Engineer: The surface our nanobody covers is mostly helical, with charged side chains around hydrophobic ones. It belongs to an enzyme of heme biosynthesis from Cytophagales, possibly just one domain.

The target sequence: MANLNRISQLLDYINEDPDDPFNFYALAIEYQQQDKNRAKEYFELLLERFPLYLPTYFHAAVCFIEWQEFAKAGQIYKKGITLAQQQGNQHAERELRNAYLNFQLEYED

The starting nanobody: QVQLVESGGGLVQAEGSLRLSCLVSGDVFRIVFMGWYRQAPGKQREFVARILNAGSTSYADSVRGRFTISKDNSKKTLYLQMGSLQPEDTAVYYCRLEAIYEYWGQGTQVTVSS

The two are predicted to dock like this:
Amino acid sequence: MANLNRISQLLDYINEDPDDPFNFYALAIEYQQQDKNRAKEYFELLLERFPLYLPTYFHAAVCFIEWQEFAKAGQIYKKGITLAQQQGNQHAERELRNAYLNFQLEYED
Amino acid sequence: QVQLVESGGGLVQAEGSLRLSCLVSGDVFRIVFMGWYRQAPGKQREFVARILNAGSTSYADSVRGRFTISKDNSKKTLYLQMGSLQPEDTAVYYCRLEAIYEYWGQGTQVTVSS
């Protein structure tokens, strides 16, 4: 069940700082269980407009798997791994590589 | 009382151009984005173009370079300039406004003949 108070607050933050990807990411998370189509819209917005915002990649890939868009999920994982390497984020890189391996074993034989 | 009213659709020859308009009536607060979506017969509605309230734009790969989304805040109007139209662009085009609620227009038909 979406938290309308939290969503209203995030909308205010977006109007105040439209270049901060966190606020769009937080909206995607608020919608992911309650409104699949709105969550998908925000994840696609993040990937297109804020491609360097690393937190997007893990959660978006998981959601696209749930929505059975496997080719897209695989591309998201690969981009996320490359980005984590470029940013020197070894923890995120390891987390993404592990998730991608499990994805490949289950969906990409 | 918020309404989105699309106009500008019609029949056009391949390689032709059309400009769609979407008039917003009523007041909507905390707009995140407006966008265009389309639905061809027997297919799911698909994203075409989006413009954030601050002006940043995004396009589906199938229309990138051919379509241009824009808005005029003083006229409360969203536009989609469609160029190099192909029969595959035939669909009902819908205007959408995303805020705390999502608002949709009733759609306008675009038909591209070969």

Analyst: Numbering runs sequentially along each chain, with no antibody scheme. All structures and binding outcomes here are computed estimates, and none has been measured.

Engineer: Start with Arg50→Lys, Ser58→Asn and Tyr101→Asp. In CDR2, Arg50 salt-bridges target Glu41 and touches Leu45, while Ser58 and CDR3's Tyr101 only graze the target. Better or worse than the starting design?

Analyst: Much worse, by prediction. Lysine keeps the charge but loses the bridge, and the other two positions stay marginal. That suggests arginine's reach and broad charged tip matter, though no swap is isolated.

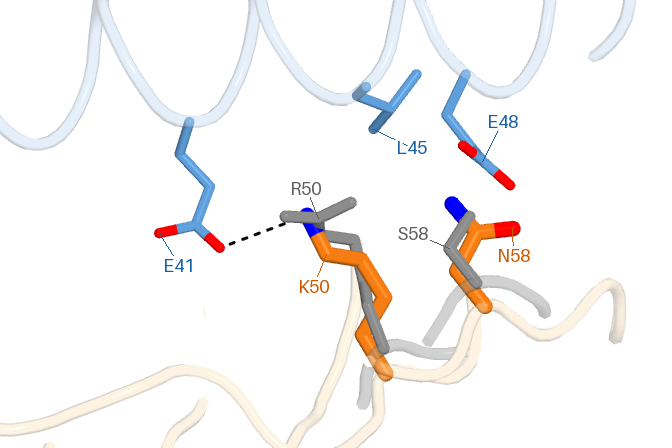
Arg50→Lys and Ser58→Asn near target Glu41, Leu45 and Glu48, with old side chains gray, new ones orange and target residues blue. Dashes in these pictures mark polar contacts in a single prediction; the description keeps to bonds found in a majority of the models.

Engineer: Good or bad: Ala54→Met, Arg96→Tyr and Glu98→Tyr? CDR2's Ala54 touches target Pro18. In CDR3, Arg96 bridges target Glu41 but lies near the like-charged Arg38, and Glu98 bridges Arg38 and hydrogen-bonds to Tyr42.

Analyst: Bad, with a large predicted loss. No reliable binding arrangement emerges. Trading Glu98's well-paired carboxylate for a bulky ring is one plausible cause.

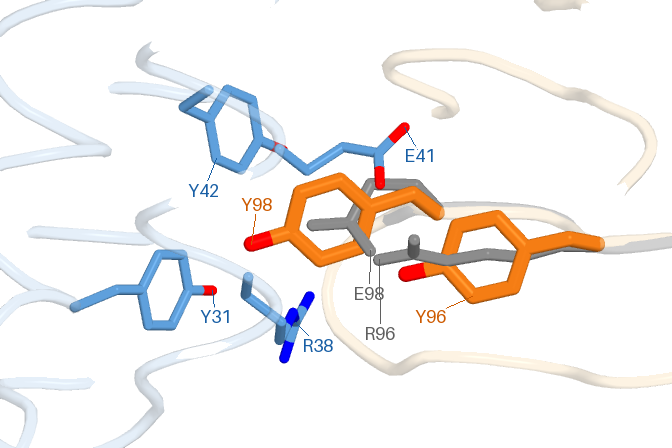
Glu98→Tyr and Arg96→Tyr, overlaid on the earlier pose, near target Arg38, Glu41 and Tyr42.

Engineer: Are Leu52→Phe and Ser56→Tyr, both in CDR2, likely to hurt? Leu52 rests against target Leu45 and Arg49, and Ser56 hydrogen-bonds to Arg49.

Analyst: No, they should help, and this candidate becomes the incumbent. Phe52 additionally reaches target Phe24. Tyr56 lies against Arg49 without the hydrogen bond, and the binder's Phe33 loses touch with target Tyr42. The larger rings probably bury enough surface to outweigh those losses.

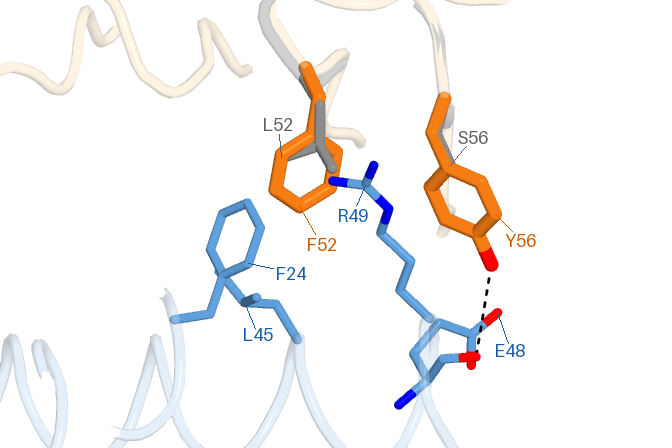
Leu52→Phe and Ser56→Tyr beside target Phe24, Leu45, Glu48 and Arg49.

Engineer: Arg50→Asn with Ser58→Gln: good idea or bad? Arg50 bridges target Glu41, and Ser58 now touches Glu48.

Analyst: Bad idea; predicted binding drops sharply, and the placement becomes uncertain. Asparagine is short and neutral, so it cannot replace the salt bridge.

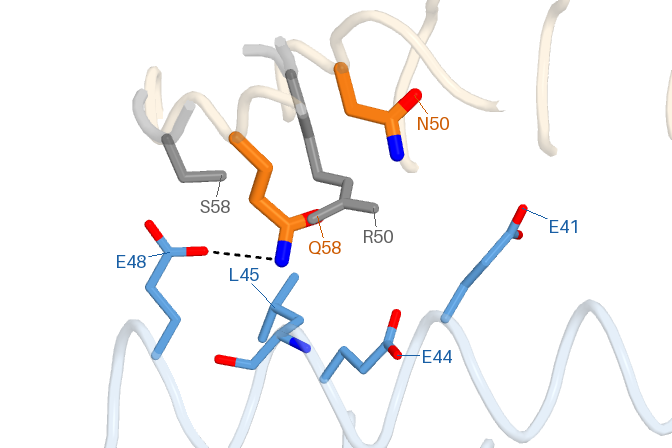
Ser58→Gln and Arg50→Asn near target Glu41, Leu45 and Glu48.

Engineer: Do Arg50→Asp and Ala99→Asp leave us better or worse off? Besides Arg50's bridge, this involves CDR3's Ala99, whose backbone hydrogen-bonds to target Arg38.

Analyst: Far worse in the model. The nanobody adopts a different pose, with Asp50 bridging target Arg6 and Asp99 brushing Ile29 and His59. An acid facing Glu41 would presumably be repelled from the original site.

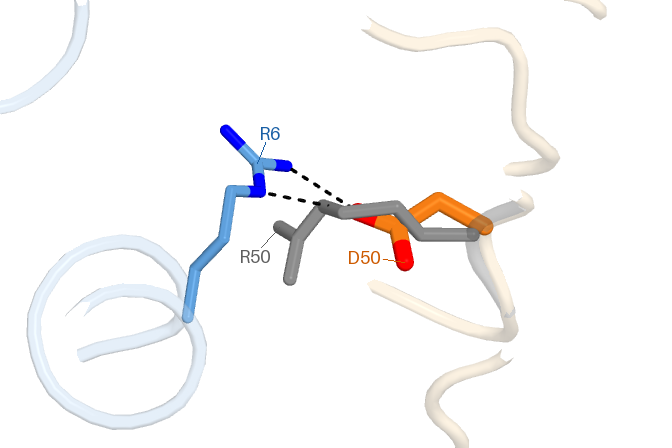
Arg50→Asp with target Arg6, the old binder overlaid on the new pose.

Engineer: Good or bad: Phe52→Leu, Arg96→Gly and Ile100→Leu? Phe52 touches target Phe24, Leu45 and Arg49. Arg96 bridges Glu41 close to Arg38. CDR3's Ile100 touches target Leu4, its backbone bonded to Arg38.

Analyst: Good, the prediction says, so this is the new incumbent, with Tyr56 carried along. Leu52 keeps Phe24 and Leu45, and Leu100 meets target Leu11 while keeping the backbone bond. Gly96 makes no lasting contact, and the binder's Phe33 regains target Tyr42. Relieving repulsion with Arg38 may repay the lost bridge, or leucine may simply fit better; the credit can't be divided.

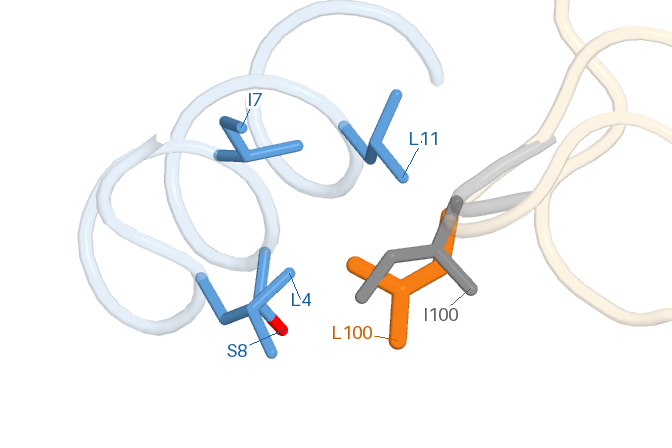
Ile100→Leu beside target Leu4, Ile7, Ser8 and Leu11.

Engineer: Would Phe33→Gln, Glu98→Asp and Glu102→Asp hurt? CDR1's Phe33 lies against target Glu41, Tyr42 and Leu45. Both CDR3 glutamates bridge target Arg38, with Glu102 also near the like-charged Asp35.

Analyst: Yes, likely a great deal. The model finds no dependable pose. Shorter acids may fall short of Arg38, and glutamine gives up a broad hydrophobic face.

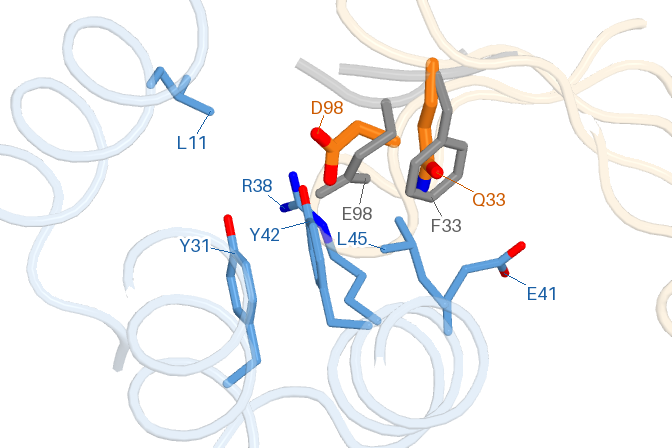
Glu98→Asp and Phe33→Gln, overlaid on the earlier pose, near target Arg38, Glu41, Tyr42 and Leu45.

Engineer: Arg30→Ser, Tyr56→Leu and Leu100→Val: good idea or bad? CDR1's Arg30 bridges target Asp12, hydrogen-bonds to Ser8 and touches Leu11, as Leu100 does. Tyr56 now rests on target Glu48 and Arg49, hydrogen-bonding to Glu48's backbone.

Analyst: Bad idea; expected affinity falls steeply, with no trustworthy pose. Every side chain shrinks, so several contacts probably go at once.

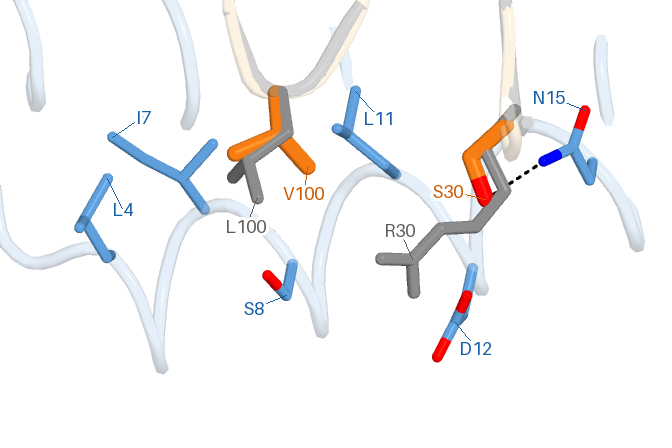
Leu100→Val and Arg30→Ser near target Leu4, Ser8, Leu11 and Asp12.

Engineer: Tell me whether Arg30→Leu and Ala54→Pro come out better or worse. Arg30 holds target Ser8, Leu11 and Asp12, and Ala54 touches Pro18.

Analyst: The prediction is much worse, and the docking is unresolved. Leucine might suit Leu11 but offers nothing to Ser8 or Asp12. Proline could also distort CDR2.

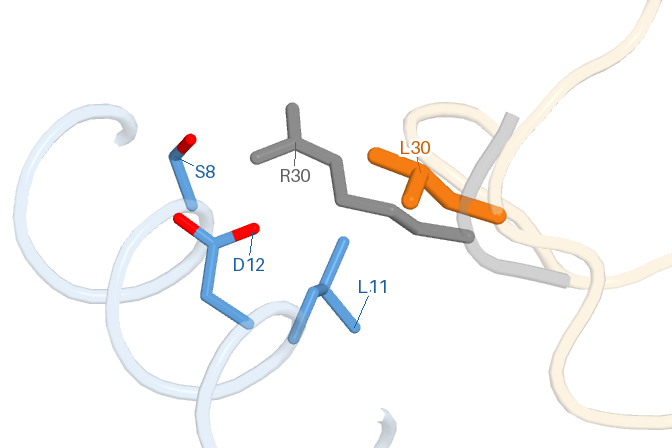
Arg30→Leu, overlaid on the earlier pose, beside target Ser8, Leu11 and Asp12.

Engineer: Good or bad: Arg30→Tyr, Ala99→Leu and Leu100→Phe? Arg30 and Leu100 share target Leu11, and the backbones at 99 and 100 bond to Arg38.

Analyst: Bad, by a wide computed margin, with no settled placement. Tyrosine lacks the charge to pair with Asp12, and extra CDR3 bulk may push that backbone away from Arg38.

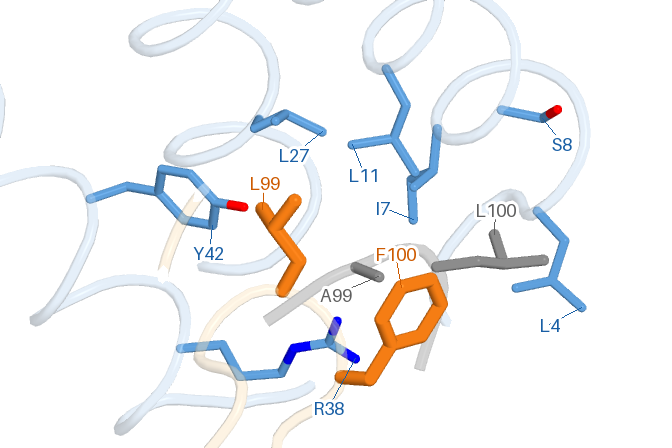
Leu100→Phe and Ala99→Leu, overlaid on the earlier pose, near target Leu11, Arg38 and Tyr42.

Engineer: Are Val32→Ile, Phe33→Leu and Glu102→Asp likely to hurt? CDR1's Val32 touches target Phe24 and Tyr42, Phe33 spans Glu41, Tyr42 and Leu45, and Glu102 bridges Arg38.

Analyst: Yes, they probably hurt badly. Conservative as they look, they leave no convincing complex. This patch may need a particular shape as well as hydrophobicity, though the shortened acid could be responsible.

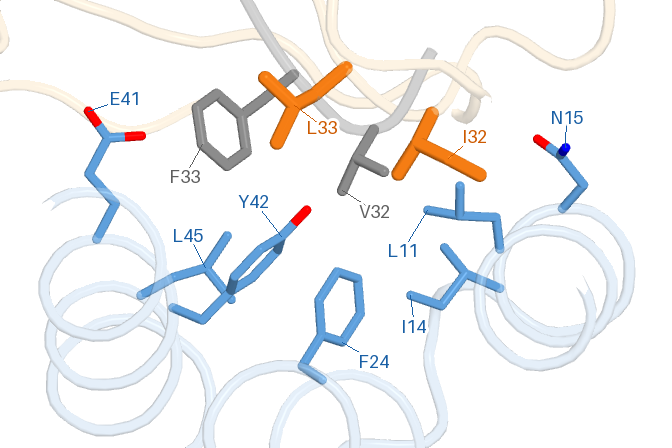
Val32→Ile and Phe33→Leu near target Phe24, Glu41, Tyr42 and Leu45.

Engineer: Phe33→His with Tyr56→Phe: good idea or bad? Phe33 sits against target Glu41, Tyr42 and Leu45, while Tyr56 touches Arg49 and bonds to Glu48's backbone.

Analyst: Bad idea; modelled binding drops heavily and the pose is in doubt. Both positions stay aromatic, but histidine is smaller and more polar, and phenylalanine lacks tyrosine's hydrogen-bonding hydroxyl. Either could matter.

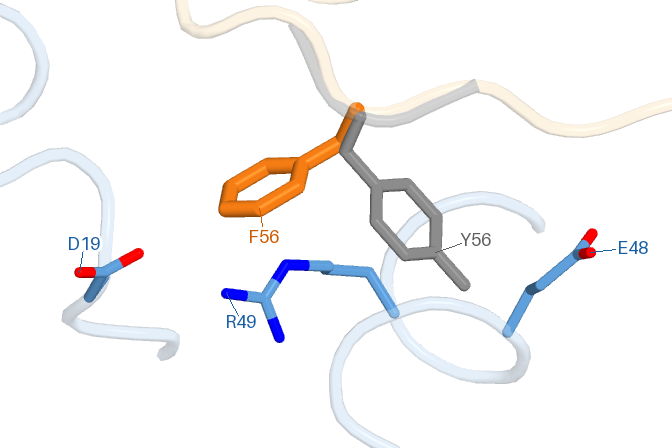
Tyr56→Phe, overlaid on the earlier pose, near target Asp19, Glu48 and Arg49.

Engineer: Better or worse than the incumbent with Arg50→Gln, Tyr56→Ala and Ala99→Leu? Those positions engage target Glu41, the Glu48 and Arg49 pair, and Arg38, respectively.

Analyst: Far worse, as computed, and no pose stands out. CDR2 gives up both a charge and a ring, which seems reason enough whatever Leu99 does.

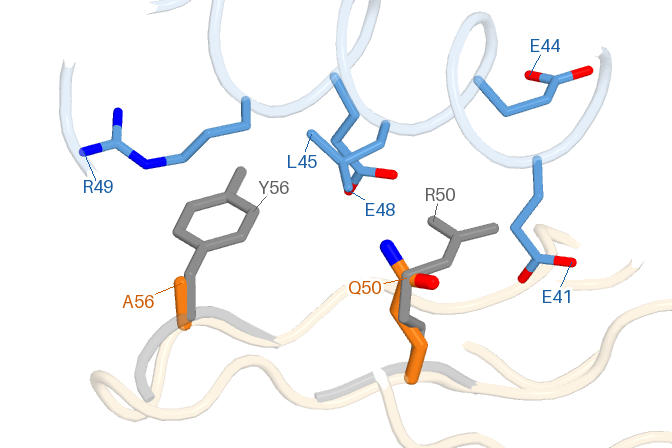
Arg50→Gln and Tyr56→Ala, overlaid on the earlier pose, near target Glu41, Glu48 and Arg49.

Engineer: Good or bad: Leu52→Phe with Tyr59→Arg? Leu52 touches target Phe24 and Leu45, and CDR2's Tyr59 has no consistent contact.

Analyst: Bad; the predicted loss is large. Phe52 keeps only Leu45, and Arg59 finds no partner. Target Glu48 loses its backbone bond to Tyr56 and its salt bridge to the binder's framework Arg64. Phe52 belonged to an earlier improvement, so its effect may depend on context, or Arg59 may shift the loop.

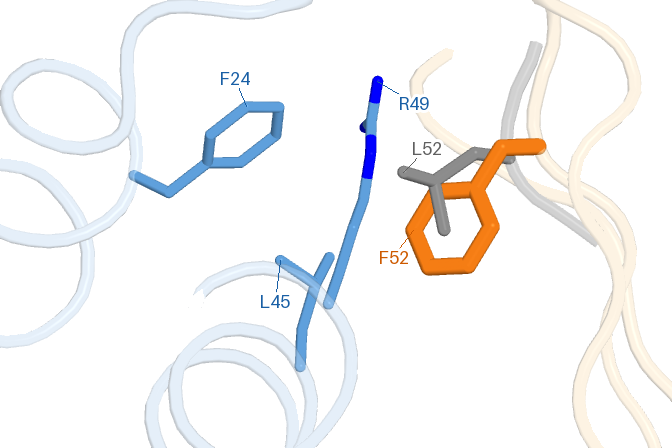
Leu52→Phe beside target Phe24, Leu45 and Arg49.

Engineer: Would Phe33→Leu, Arg50→Gln and Tyr101→Trp hurt? Phe33 and Arg50 both meet target Glu41, and Tyr101 just skims Arg38.

Analyst: Yes, a severe loss is expected, with no reliable placement. Removing both the ring and the charge beside Glu41 probably weakens the centre of the interface.

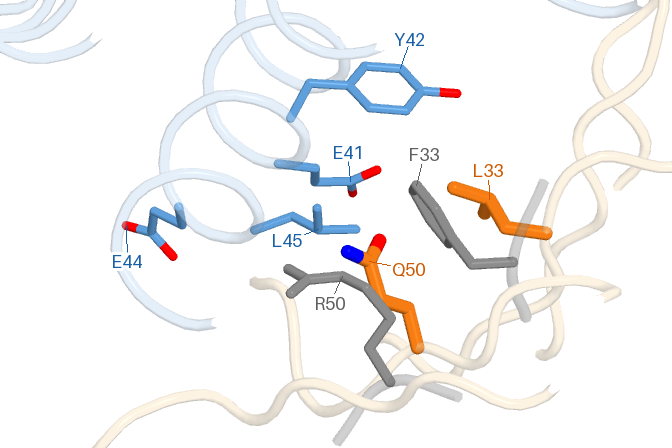
Phe33→Leu and Arg50→Gln near target Glu41, Tyr42 and Leu45.

Engineer: Arg50→Tyr, Tyr59→His and Glu102→Asp: good idea or bad? Arg50 bridges target Glu41, Glu102 bridges Arg38, and Tyr59 makes no steady contact.

Analyst: Bad idea; predicted affinity falls a long way, and the arrangement is unclear. Tyrosine cannot form the first bridge, and aspartate may be too short for the second.

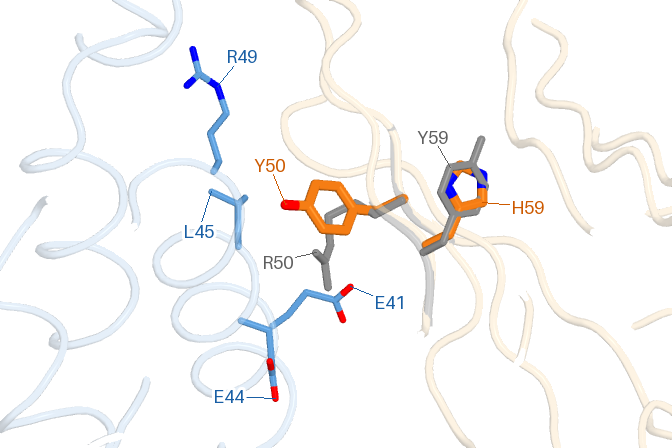
Arg50→Tyr and Tyr59→His, overlaid on the earlier pose, near target Glu41, Leu45 and Arg49.

Engineer: Which design comes out best overall?

Analyst: The incumbent with Ser56→Tyr, Arg96→Gly and Ile100→Leu, position 52 having returned to leucine. It is predicted to bind far better than the start, with a confidently modelled interface.

Its sequence: QVQLVESGGGLVQAEGSLRLSCLVSGDVFRIVFMGWYRQAPGKQREFVARILNAGYTSYADSVRGRFTISKDNSKKTLYLQMGSLQPEDTAVYYCGLEALYEYWGQGTQVTVSS

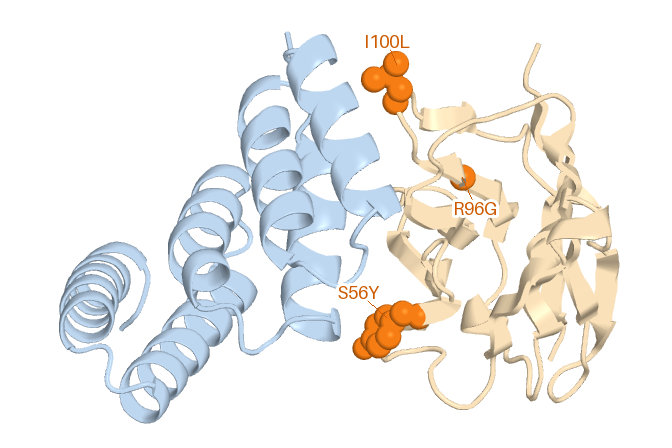
The whole final complex, with the target pale blue, the binder pale orange and side chains that differ from the start as orange spheres.

Engineer: So what does this target want from a binder?

Analyst: The predictions favor long, complementary charged side chains: the binder's Arg50 for target Glu41, Arg30 for Asp12, and Glu98 and Glu102 for Arg38. Every candidate replacing one fares much worse, though always alongside other swaps. From the framework, Tyr37 hydrogen-bonds to target Glu41 and Arg64 bridges Glu48.

They also favor well-fitted hydrophobic residues: the binder's Val32, Phe33 and Leu52 over target Phe24, Tyr42 and Leu45, and Leu100 against Leu11. Tyrosine suits binder position 56, offering a ring to target Arg49 and a hydrogen bond to Glu48's backbone. Position 96 can do without its arginine.

The things to avoid, on these predictions, are shortening or neutralizing the paired charges, putting an acid opposite target Glu41, replacing Phe33 or Tyr56 even with similar residues, and crowding binder positions 99 and 100, whose backbone holds target Arg38.